# Antibody Fv mutations at the interface with a cyanobacterial sugar metabolism transcriptional regulator

Target, a sugar metabolism transcriptional regulator from Cyanophyceae (possibly one domain): MILREVQDYLSQQGKASLAQMELHFRIDADALRGMLQQLVRKGRVRKLPIPPCCQGCVSCRPEQLEFYEWFTTESIRSTNQTCANKSS

Starting Fv, numbered sequentially along each chain: VH: QVQLPESGPRLVKPSETLSLTCSVSGESISSSIYQWTWIRQHPGKGLEWIGNIQPGGVTSYSPSLKTRLTISIDTSKNQFYLRLNSATAADTAVYYCARGGLVLTPGGLYDFVTDVWGQGTTVTVSS VL: DIVMTQSPLSLPVTPGEPASISCRSSQSAVDIDGITDLDWYLQKPGQSPQLLIYLASNRFSGVPDRFSGSGSGTYFTLKISRVEAEDVGVYYCMQRDFDPDTFGQGTKVEIK

The predicted pose of the binder on its target:
């Protein structure tokens, strides 16, 4: 059951972009959005705003900027630091 | 106590837009542990889910209404809205706004449950 | 759409006696975690609906323990162990497992 696998993935990862999930599951972004919308409506997952570090990325595909987070009461305070170039 | 009064015109002419406002009091509409819902009750029939909105603007719409339906939120006014274009007699109903609150399910999963309803407002679509 | 069918549609009761309302879904109402997203609402005369039972069997805060819900799959039951006069109204089941959310047609409970 693919919807269960997507839910389990997010519960383990905590947070993932649509692009990460597209690559991981080998499912196109539109199909994943439909599945994720169901989880968001149930309150299991929330869609995050575009991370500050990703603002202004003119070459990014939309699915690279769409982030989803496994919902917890602590997720209200989480940071938005999941963009590329995390090496220092 | 949280309260969800609905307001808007009680009579709408066919083909016009049905517009309703839900004014939330007693709590913040922007809280991430809530979602905000429109439900209607047809005369002599049962209840029908219309759609919902989460504070970040994410909406879900009933497939049968989707092409005519807009739900929006204004956090500064603590209100959310229903807009249903091209009204017909079939849209005559009592319209409720409602709150979806998070509950903890067995196994530690969260789930939205509609736990508070407004008083309802009757909208008649008639020429 | 999932069709929710309630039985009976009208239920005259005597105060102090038990009452039972059934709700059947056109498809199995179990989500991917084996949790049944089935809720029961009561709409008292002249009032809006109020939540009684969520997730098939959990009483909502403030709901008397004479109300209980049970069931799984396609068949669900709301029971009132001893009906009181304040329990009159229309009872609705609702499923949230599949889009769109859908309600049963209602069961009118009234004192005979």
């Amino acid at each position: 059951m693919i919807l269960r696998e997507v839910q389990d993935y997010l519960s383990q990862q905590g947070k993932a972009s649509l692009a990460q999930m597209e690559l991981h599951f080998r499912i196109d972004a539109d199909a994943l959005r439909g599945m994720l919308q169901q989880l968001v409506r149930k309150g299991r997952v929330r869609k995050l705003p575009i991370p500050p570090c990703c603002q202004g990325c003119v070459s990014c595909r939309p699915e690279q900027l769409e982030f989803y987070e496994w919902f917890t009461t602590e997720s209200i305070r989480s940071t938005n630091q999941t963009c590329a170039n995390k090496s220092s | 106590q949280v309260q969800l009064p609905e307001s808007g015109p009680r009579l709408v002419k066919p083909s016009e837009t049905l517009s309703l406002t839900c004014s939330v009091s007693g709590e913040s509409i922007s809280s991430s542990i809530y979602q905000w819902t429109w439900i209607r009750q047809h005369p002599g029939k049962g209840l029908e889910w219309i759609g919902n909105i989460q504070p970040g603007g994410v909406t879900s719409y009933s497939p049968s209404l989707k092409t005519r339906l807009t739900i929006s939120i204004d956090t500064s006014k603590n209100q959310f809205y229903l807009r249903l274009n091209s009204a017909t007699a079939a849209d005559t109903a009592v319209y409720y706004c409602a709150r979806g609150g998070l509950v903890l399910t067995p196994g530690g999963l969260y789930d939205f449950v509609t736990d508070v309803w407004g008083q309802g407002t009757t909208v008649t679509v008639s020429s | 759409d999932i069709v929710m069918t309630q039985s009976p549609l009208s239920l005259p009761v005597t105060p102090g006696e038990p009452a039972s309302i059934s709700c059947r879904s056109s498809q199995s109402a179990v989500d991917i975690d084996g949790i049944t997203d089935l809720d029961w609402y009561l709409q008292k005369p002249g009032q809006s609906p109020q939540l009684l039972i969520y997730l098939a069997s959990n009483r909502f805060s403030g709901v008397p323990d004479r109300f209980s819900g049970s069931g799984s799959g396609t068949y669900f039951t709301l029971k009132i162990s001893r009906v009181e006069a304040e329990d009159v109204g229309v009872y609705y089941c609702m499923q949230r497992d599949f889009d769109p959310d859908t309600f049963g047609q209602g069961t009118k409970v009234e004192i005979k």

All structures and binding outcomes described here were predicted computationally, not measured.

## The heavy-chain loops

Round 1 introduced heavy N52D+S60E+Y110K into the starting design, the initial template. Heavy N52 grazed target R41 and heavy S60 rested against it, while heavy Y110 contacted target F71 and made a backbone hydrogen bond to target R44. Owing to these mutations, the modelled complex weakened, and they were dropped. No reliable binding arrangement emerged. Replacing an aromatic ring with lysine near target R44 was a plausible cause, but was not tested alone.

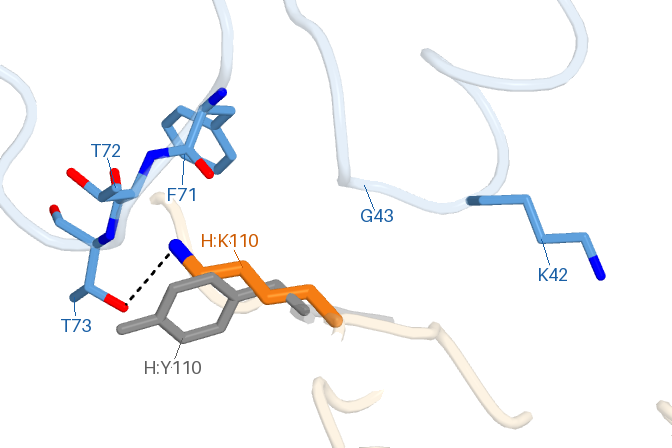
Heavy Y110K with target K42, G43, F71, T72 and T73, showing the old side chain in gray, the new in orange and target residues in blue. In every panel, a dashed line is a polar contact in that particular model; the text follows the consensus of the predictions, so the two can differ.

Round 2 tested heavy F112E. The phenylalanine lay against target G43 and shared a backbone hydrogen bond with target K42. Where this mutation was made, predicted affinity was roughly preserved, and the template stood. Glutamate only brushed target R41 and K42, and light R96 lost its bond to K42. A new hydrogen bond from heavy Q35 to the target R41 backbone may have compensated.

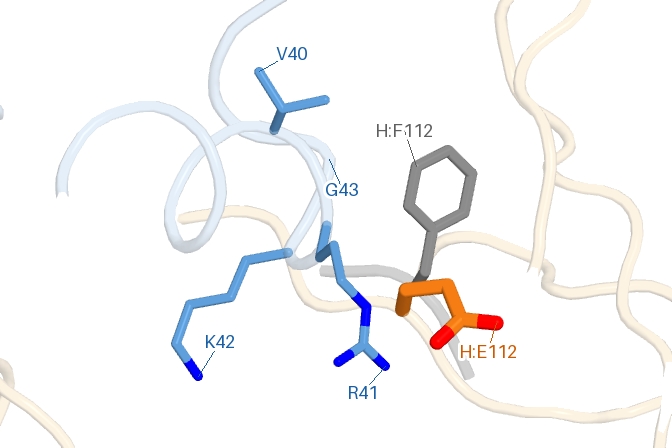
Heavy F112E with target V40, R41, K42 and G43.

## The light-chain loops and the target's N-terminal helix

Round 3 made light I32L in CDR-L1, where isoleucine touched target M1, L3, R4 and Q7 and hydrogen-bonded through its backbone to R4. In this binder, the mutation barely altered predicted binding and was not retained. Leucine kept all but the M1 contact, although light D33 lost its hydrogen bond to target Q7. Similarly sized aliphatic side chains appeared interchangeable here.

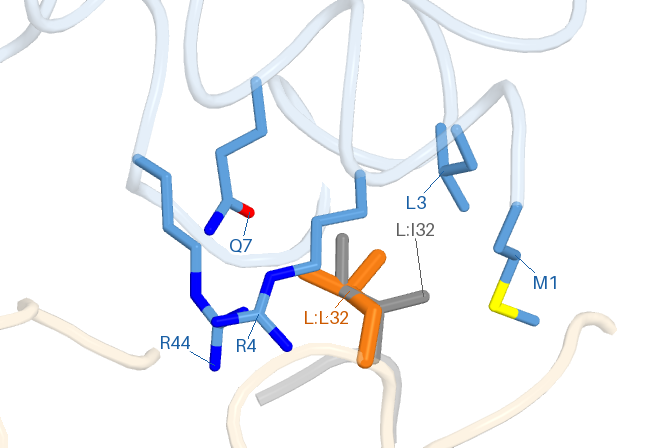
Light I32L with target M1, L3, R4, Q7 and R44.

Round 4 replaced the same helix-facing isoleucine through light I32E. Under this mutation, modelled binding was essentially unaffected, and isoleucine stayed. Glutamate retained the backbone bond to target R4 but packed only against M1 and L3. New contacts, between heavy L102 and target G43 and between light D97 and target K42, possibly offset this and the loss of light R96's bond to K42.

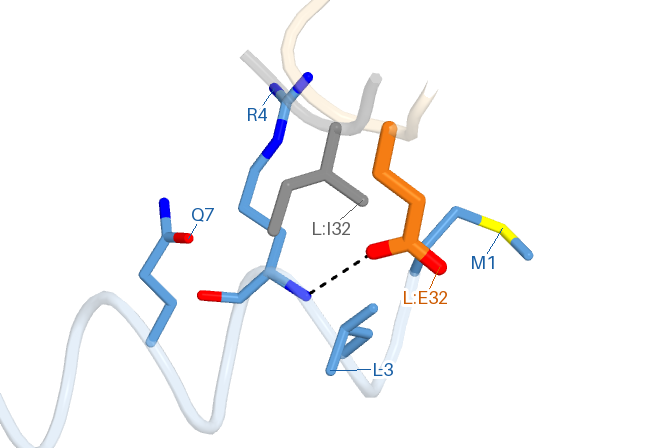
Light I32E with target M1, L3, R4 and Q7.

Round 5 examined light D101W in CDR-L3, where aspartate formed a salt bridge with target R41. Edited this way, the Fv was expected to bind about as strongly, so the template was unchanged. Tryptophan lay against R41, while heavy W49 and S60 lost contact with it and light R96 shifted its backbone bond there from target K42. Aromatic rings can pair favorably with arginine, which may have replaced the charge interaction.

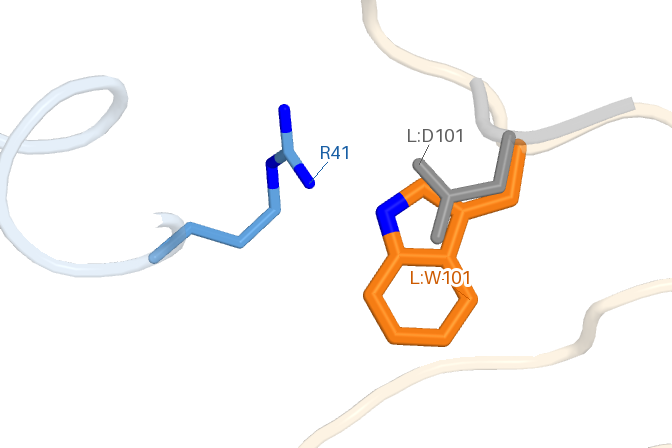
Light D101W with target R41.

Round 6 combined heavy L109V with light I32F. The CDR-H3 leucine contacted target R44 and W70, and the CDR-L1 isoleucine covered target M1, L3, R4 and Q7. The prediction was enhanced binding, and the pair entered the template. Valine kept the leucine's partners, while phenylalanine lost the backbone bond to R4 but also reached target L39. Heavy S32, Q54 and L102 gained packing against target R46, V40 and G43, respectively. The larger ring may have filled the helical surface better, although neither mutation was isolated.

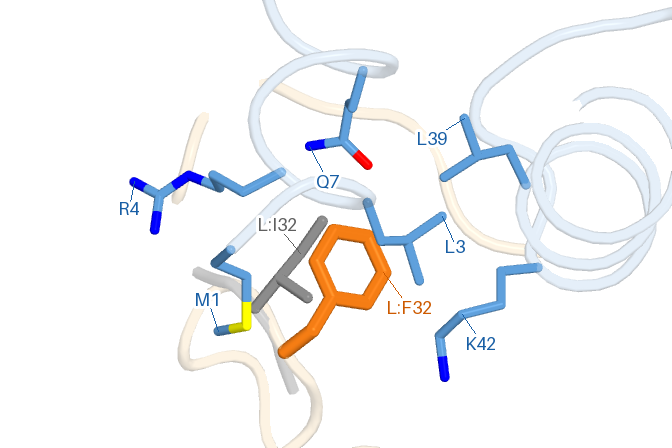
Light I32F with target M1, L3, R4, Q7, L39 and K42.

## CDR-H3 and CDR-L1 around target R44

Round 7 tested heavy D111T, at an aspartate salt-bridged to target R44. Owing to this mutation, the predicted complex strengthened, and it was carried forward. Threonine gave up the salt bridge and hydrogen-bonded to the target K42 backbone. Because light D33 already paired with R44, a neutral hydroxyl may have served better than another carboxylate, which is costly to remove from water.

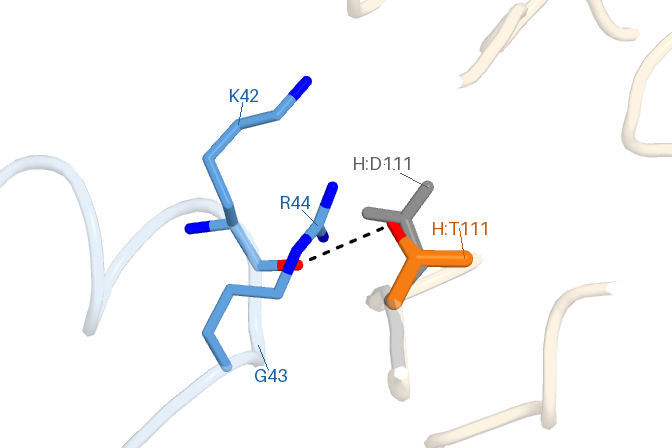
Heavy D111T with target K42, G43 and R44.

Round 8 introduced heavy I33A with light D33Y+D99K. Heavy I33 rested on target I76, light D33 bonded to target Q7 and R44, and light D99 formed a salt bridge with target R41. Where these mutations were made, computed affinity slipped, and they were discarded. Alanine scarcely reached I76, and both salt bridges disappeared. Tyrosine hydrogen-bonded to target D8 and took over light F32's packing against target R4 and Q7, while lysine lay beside the like-charged R41. Any of these changes could have contributed.

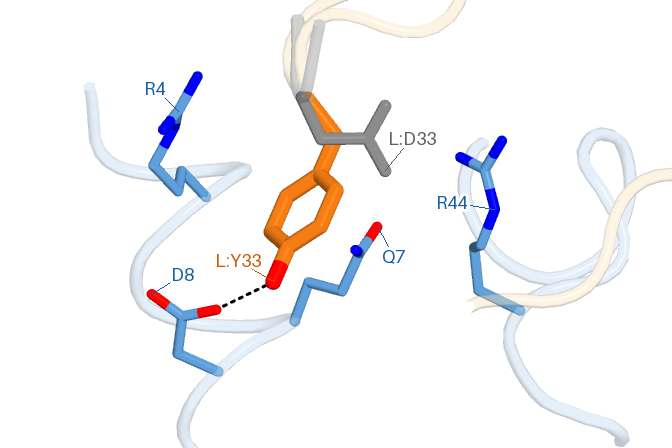
Light D33Y with target R4, Q7, D8 and R44.

Round 9 paired heavy F112M, at the residue contacting target K42 and G43, with light D33E, at the partner of target Q7 and R44. In this binder, the pair left predicted binding much as before and was not adopted. Both replacements kept the earlier contacts, and heavy Q35 replaced heavy Q54 in bonding to the target V40 backbone. Preserving hydrophobic bulk and negative charge, respectively, apparently sufficed.

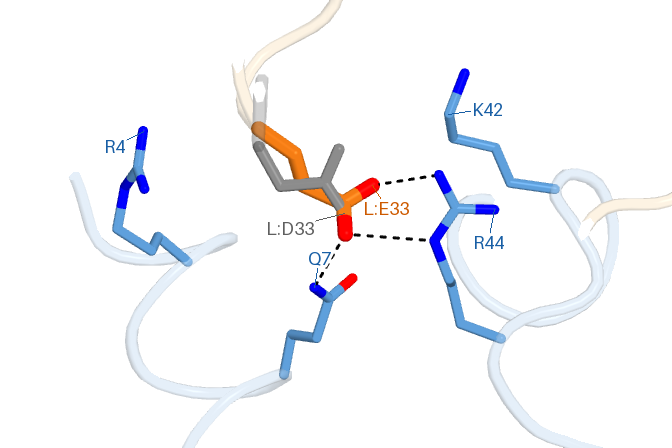
Light D33E with target R4, Q7, K42 and R44.

Round 10 made heavy L102H+Y110I. Both original CDR-H3 residues lay against target F71 and I76. The leucine also touched target G43, while the tyrosine touched T72 and hydrogen-bonded to T73 and, through its backbone, R44. Under these mutations, predicted binding was far worse, and the template was kept. The Fv could not be placed reliably on the target. A polar histidine and the loss of the tyrosine ring and hydroxyl probably disrupted this largely hydrophobic patch, though their separate effects were unknown.

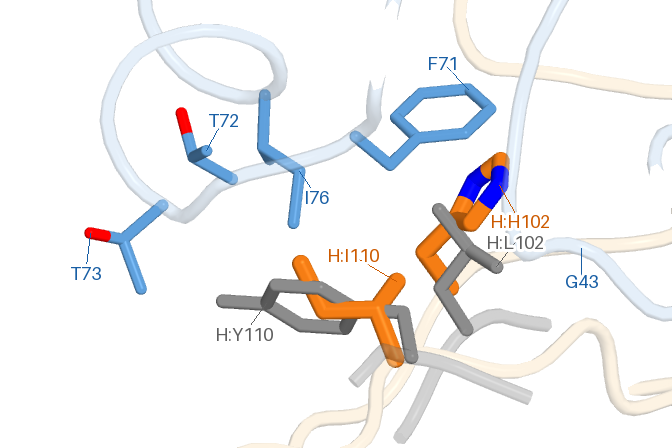
Heavy Y110I and L102H with target G43, F71, T72, T73 and I76.

## CDR-L3 and target R41

Round 11 tested light D99Q, at an aspartate that both touched and ion-paired with target R41. So edited, the Fv was predicted to bind about as strongly, and the mutation was set aside. Glutamine kept only the packing, and heavy S60 lost contact with R41. Light R96 and D97 gained backbone bonds to R41, and D97 a salt bridge to target K42, suggesting that the loop could compensate for the missing charge.

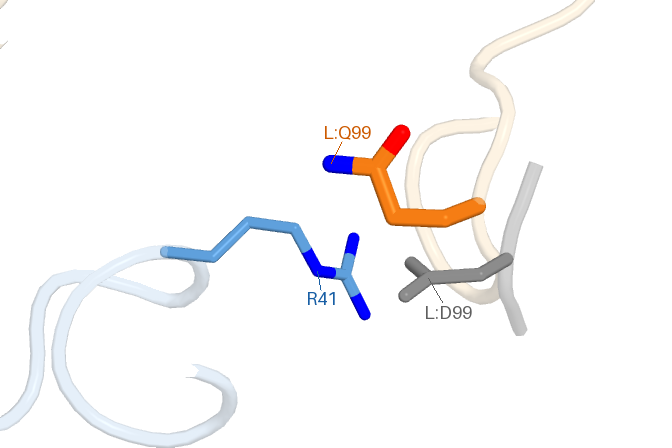
Light D99Q with target R41.

Round 12 combined heavy S60A with light R96V. The serine touched target R41, and the arginine's backbone hydrogen-bonded to target K42. The prediction was little change in binding, leaving the template in place. Both contacts survived, probably because neither required the serine hydroxyl or the arginine side chain.

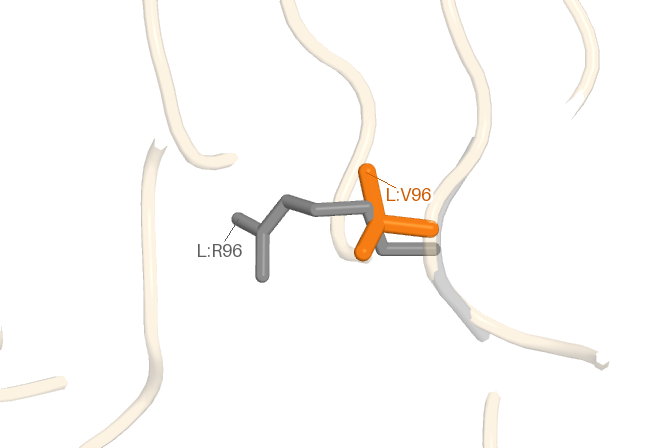
Light R96V, with no target residue near enough to be drawn.

Round 13 introduced heavy I33V+P106S with light D99T. Heavy I33 contacted target I76, heavy P106 had no consistent partner, and light D99 was salt-bridged to target R41. With these mutations, the modelled complex remained about as stable, and none was kept. Valine still reached I76, serine made no lasting contact, and threonine hydrogen-bonded to R41. A neutral polar residue again seemed adequate at light 99.

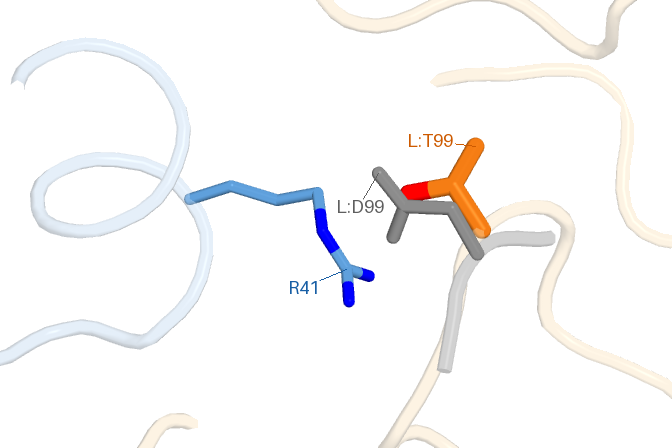
Light D99T with target R41.

Round 14 examined light P100L, at a proline without any persistent target contact. Where this mutation was made, predicted affinity climbed, and it joined the template. The backbones of light L100 and D97 now bonded to target R41, and light F98 settled against target L3 and Q38. Light F32, R96 and D99 lost contacts with target L39, K42 and R41, respectively. Removing proline frees a backbone amide and relaxes a conformational restraint, so the gain probably came from a reshaped loop.

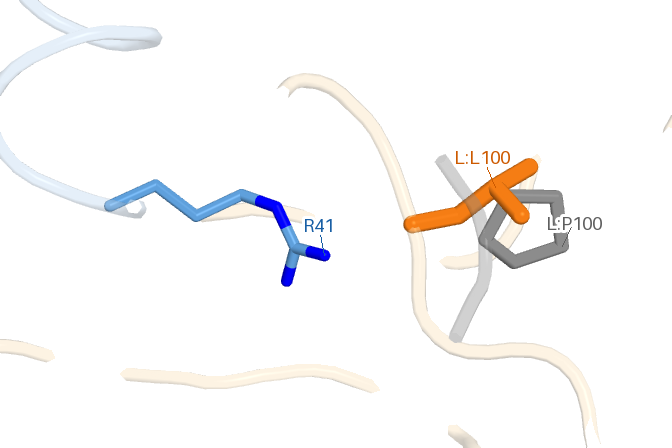
Light P100L with target R41.

## The loops surrounding target K42

Round 15 made light D31G+F32T. The aspartate formed salt bridges with target K42 and R44, and the phenylalanine covered target M1, L3, R4 and Q7, with a backbone bond to R4. In this binder, the pair sharply reduced predicted binding and was rejected. Glycine made no stable contact, threonine kept only the backbone bond, and light D33 lost target Q7. New bonds from heavy T111 to R44 and light R96 to K42 apparently could not offset losing charge pairing and packing together.

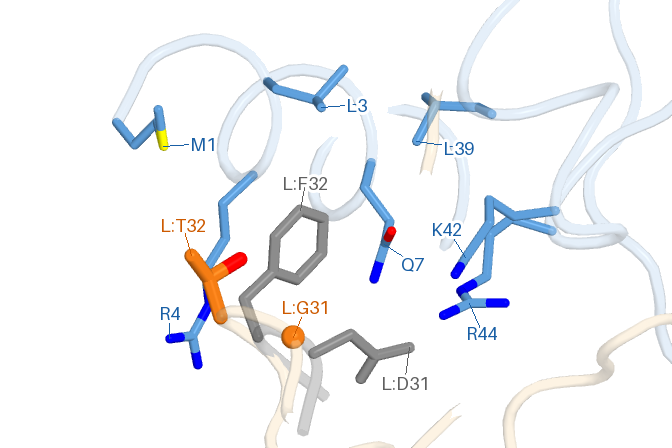
Light F32T and D31G with target M1, L3, R4, Q7, L39, K42 and R44.

Round 16 combined heavy Q54S with light R96H+D99T. Heavy Q54 touched target V40 and bonded to its backbone, light R96 lay against target R41, and light D99 hydrogen-bonded to target Q38. Under these mutations, computed binding was better, and they entered the template. Serine only skimmed V40, the histidine backbone bonded to target K42, and threonine rested on Q38 with a backbone bond to R41. Heavy Q35 and T111 gained bonds to target R41 and R44, and light F98 reached target L39, while light D31 released K42. Smaller side chains and less positive charge at light 96 may have allowed a closer fit, but no single mutation could be credited.

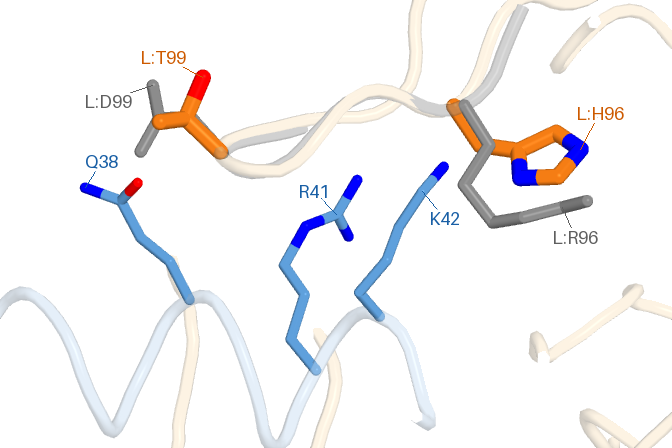
Light R96H and D99T with target Q38, R41 and K42.

## What the target wants from a binder

The best design carried heavy Q54S+L109V+D111T and light I32F+R96H+D99T+P100L. It had a confidently modelled interface and was predicted to bind far better than the starting Fv.

Its sequence was: VH: QVQLPESGPRLVKPSETLSLTCSVSGESISSSIYQWTWIRQHPGKGLEWIGNISPGGVTSYSPSLKTRLTISIDTSKNQFYLRLNSATAADTAVYYCARGGLVLTPGGVYTFVTDVWGQGTTVTVSS VL: DIVMTQSPLSLPVTPGEPASISCRSSQSAVDFDGITDLDWYLQKPGQSPQLLIYLASNRFSGVPDRFSGSGSGTYFTLKISRVEAEDVGVYYCMQHDFTLDTFGQGTKVEIK

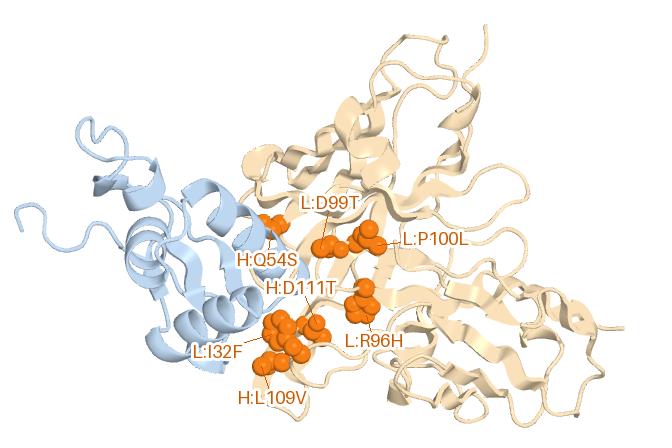
The whole final complex, with the target in pale blue, the binder in pale orange and side chains differing from the start as orange spheres.

The predictions favored hydrophobic contacts on either side of the basic target segment from R41 to R44. Heavy L102 and Y110 covered target F71 and I76, with heavy V109 against target W70. Light F32 and F98 supplied aromatic bulk near target L3 and L39.

The basic segment itself was held by carboxylates at light 31, 33, 37 and 101 and by backbone hydrogen bonds from heavy 110 and 112 and CDR-L3. More negative charge was not automatically favored: threonine outperformed aspartate at heavy 111, and light 99 accepted neutral polar residues. Leucine was preferred to proline at light 100, probably for its backbone freedom.

The predictions argued most strongly against replacing heavy L102 and Y110 together or trimming light D31 and F32 together. Lysine near the target's arginines also appeared only in poorer designs, although always alongside other mutations.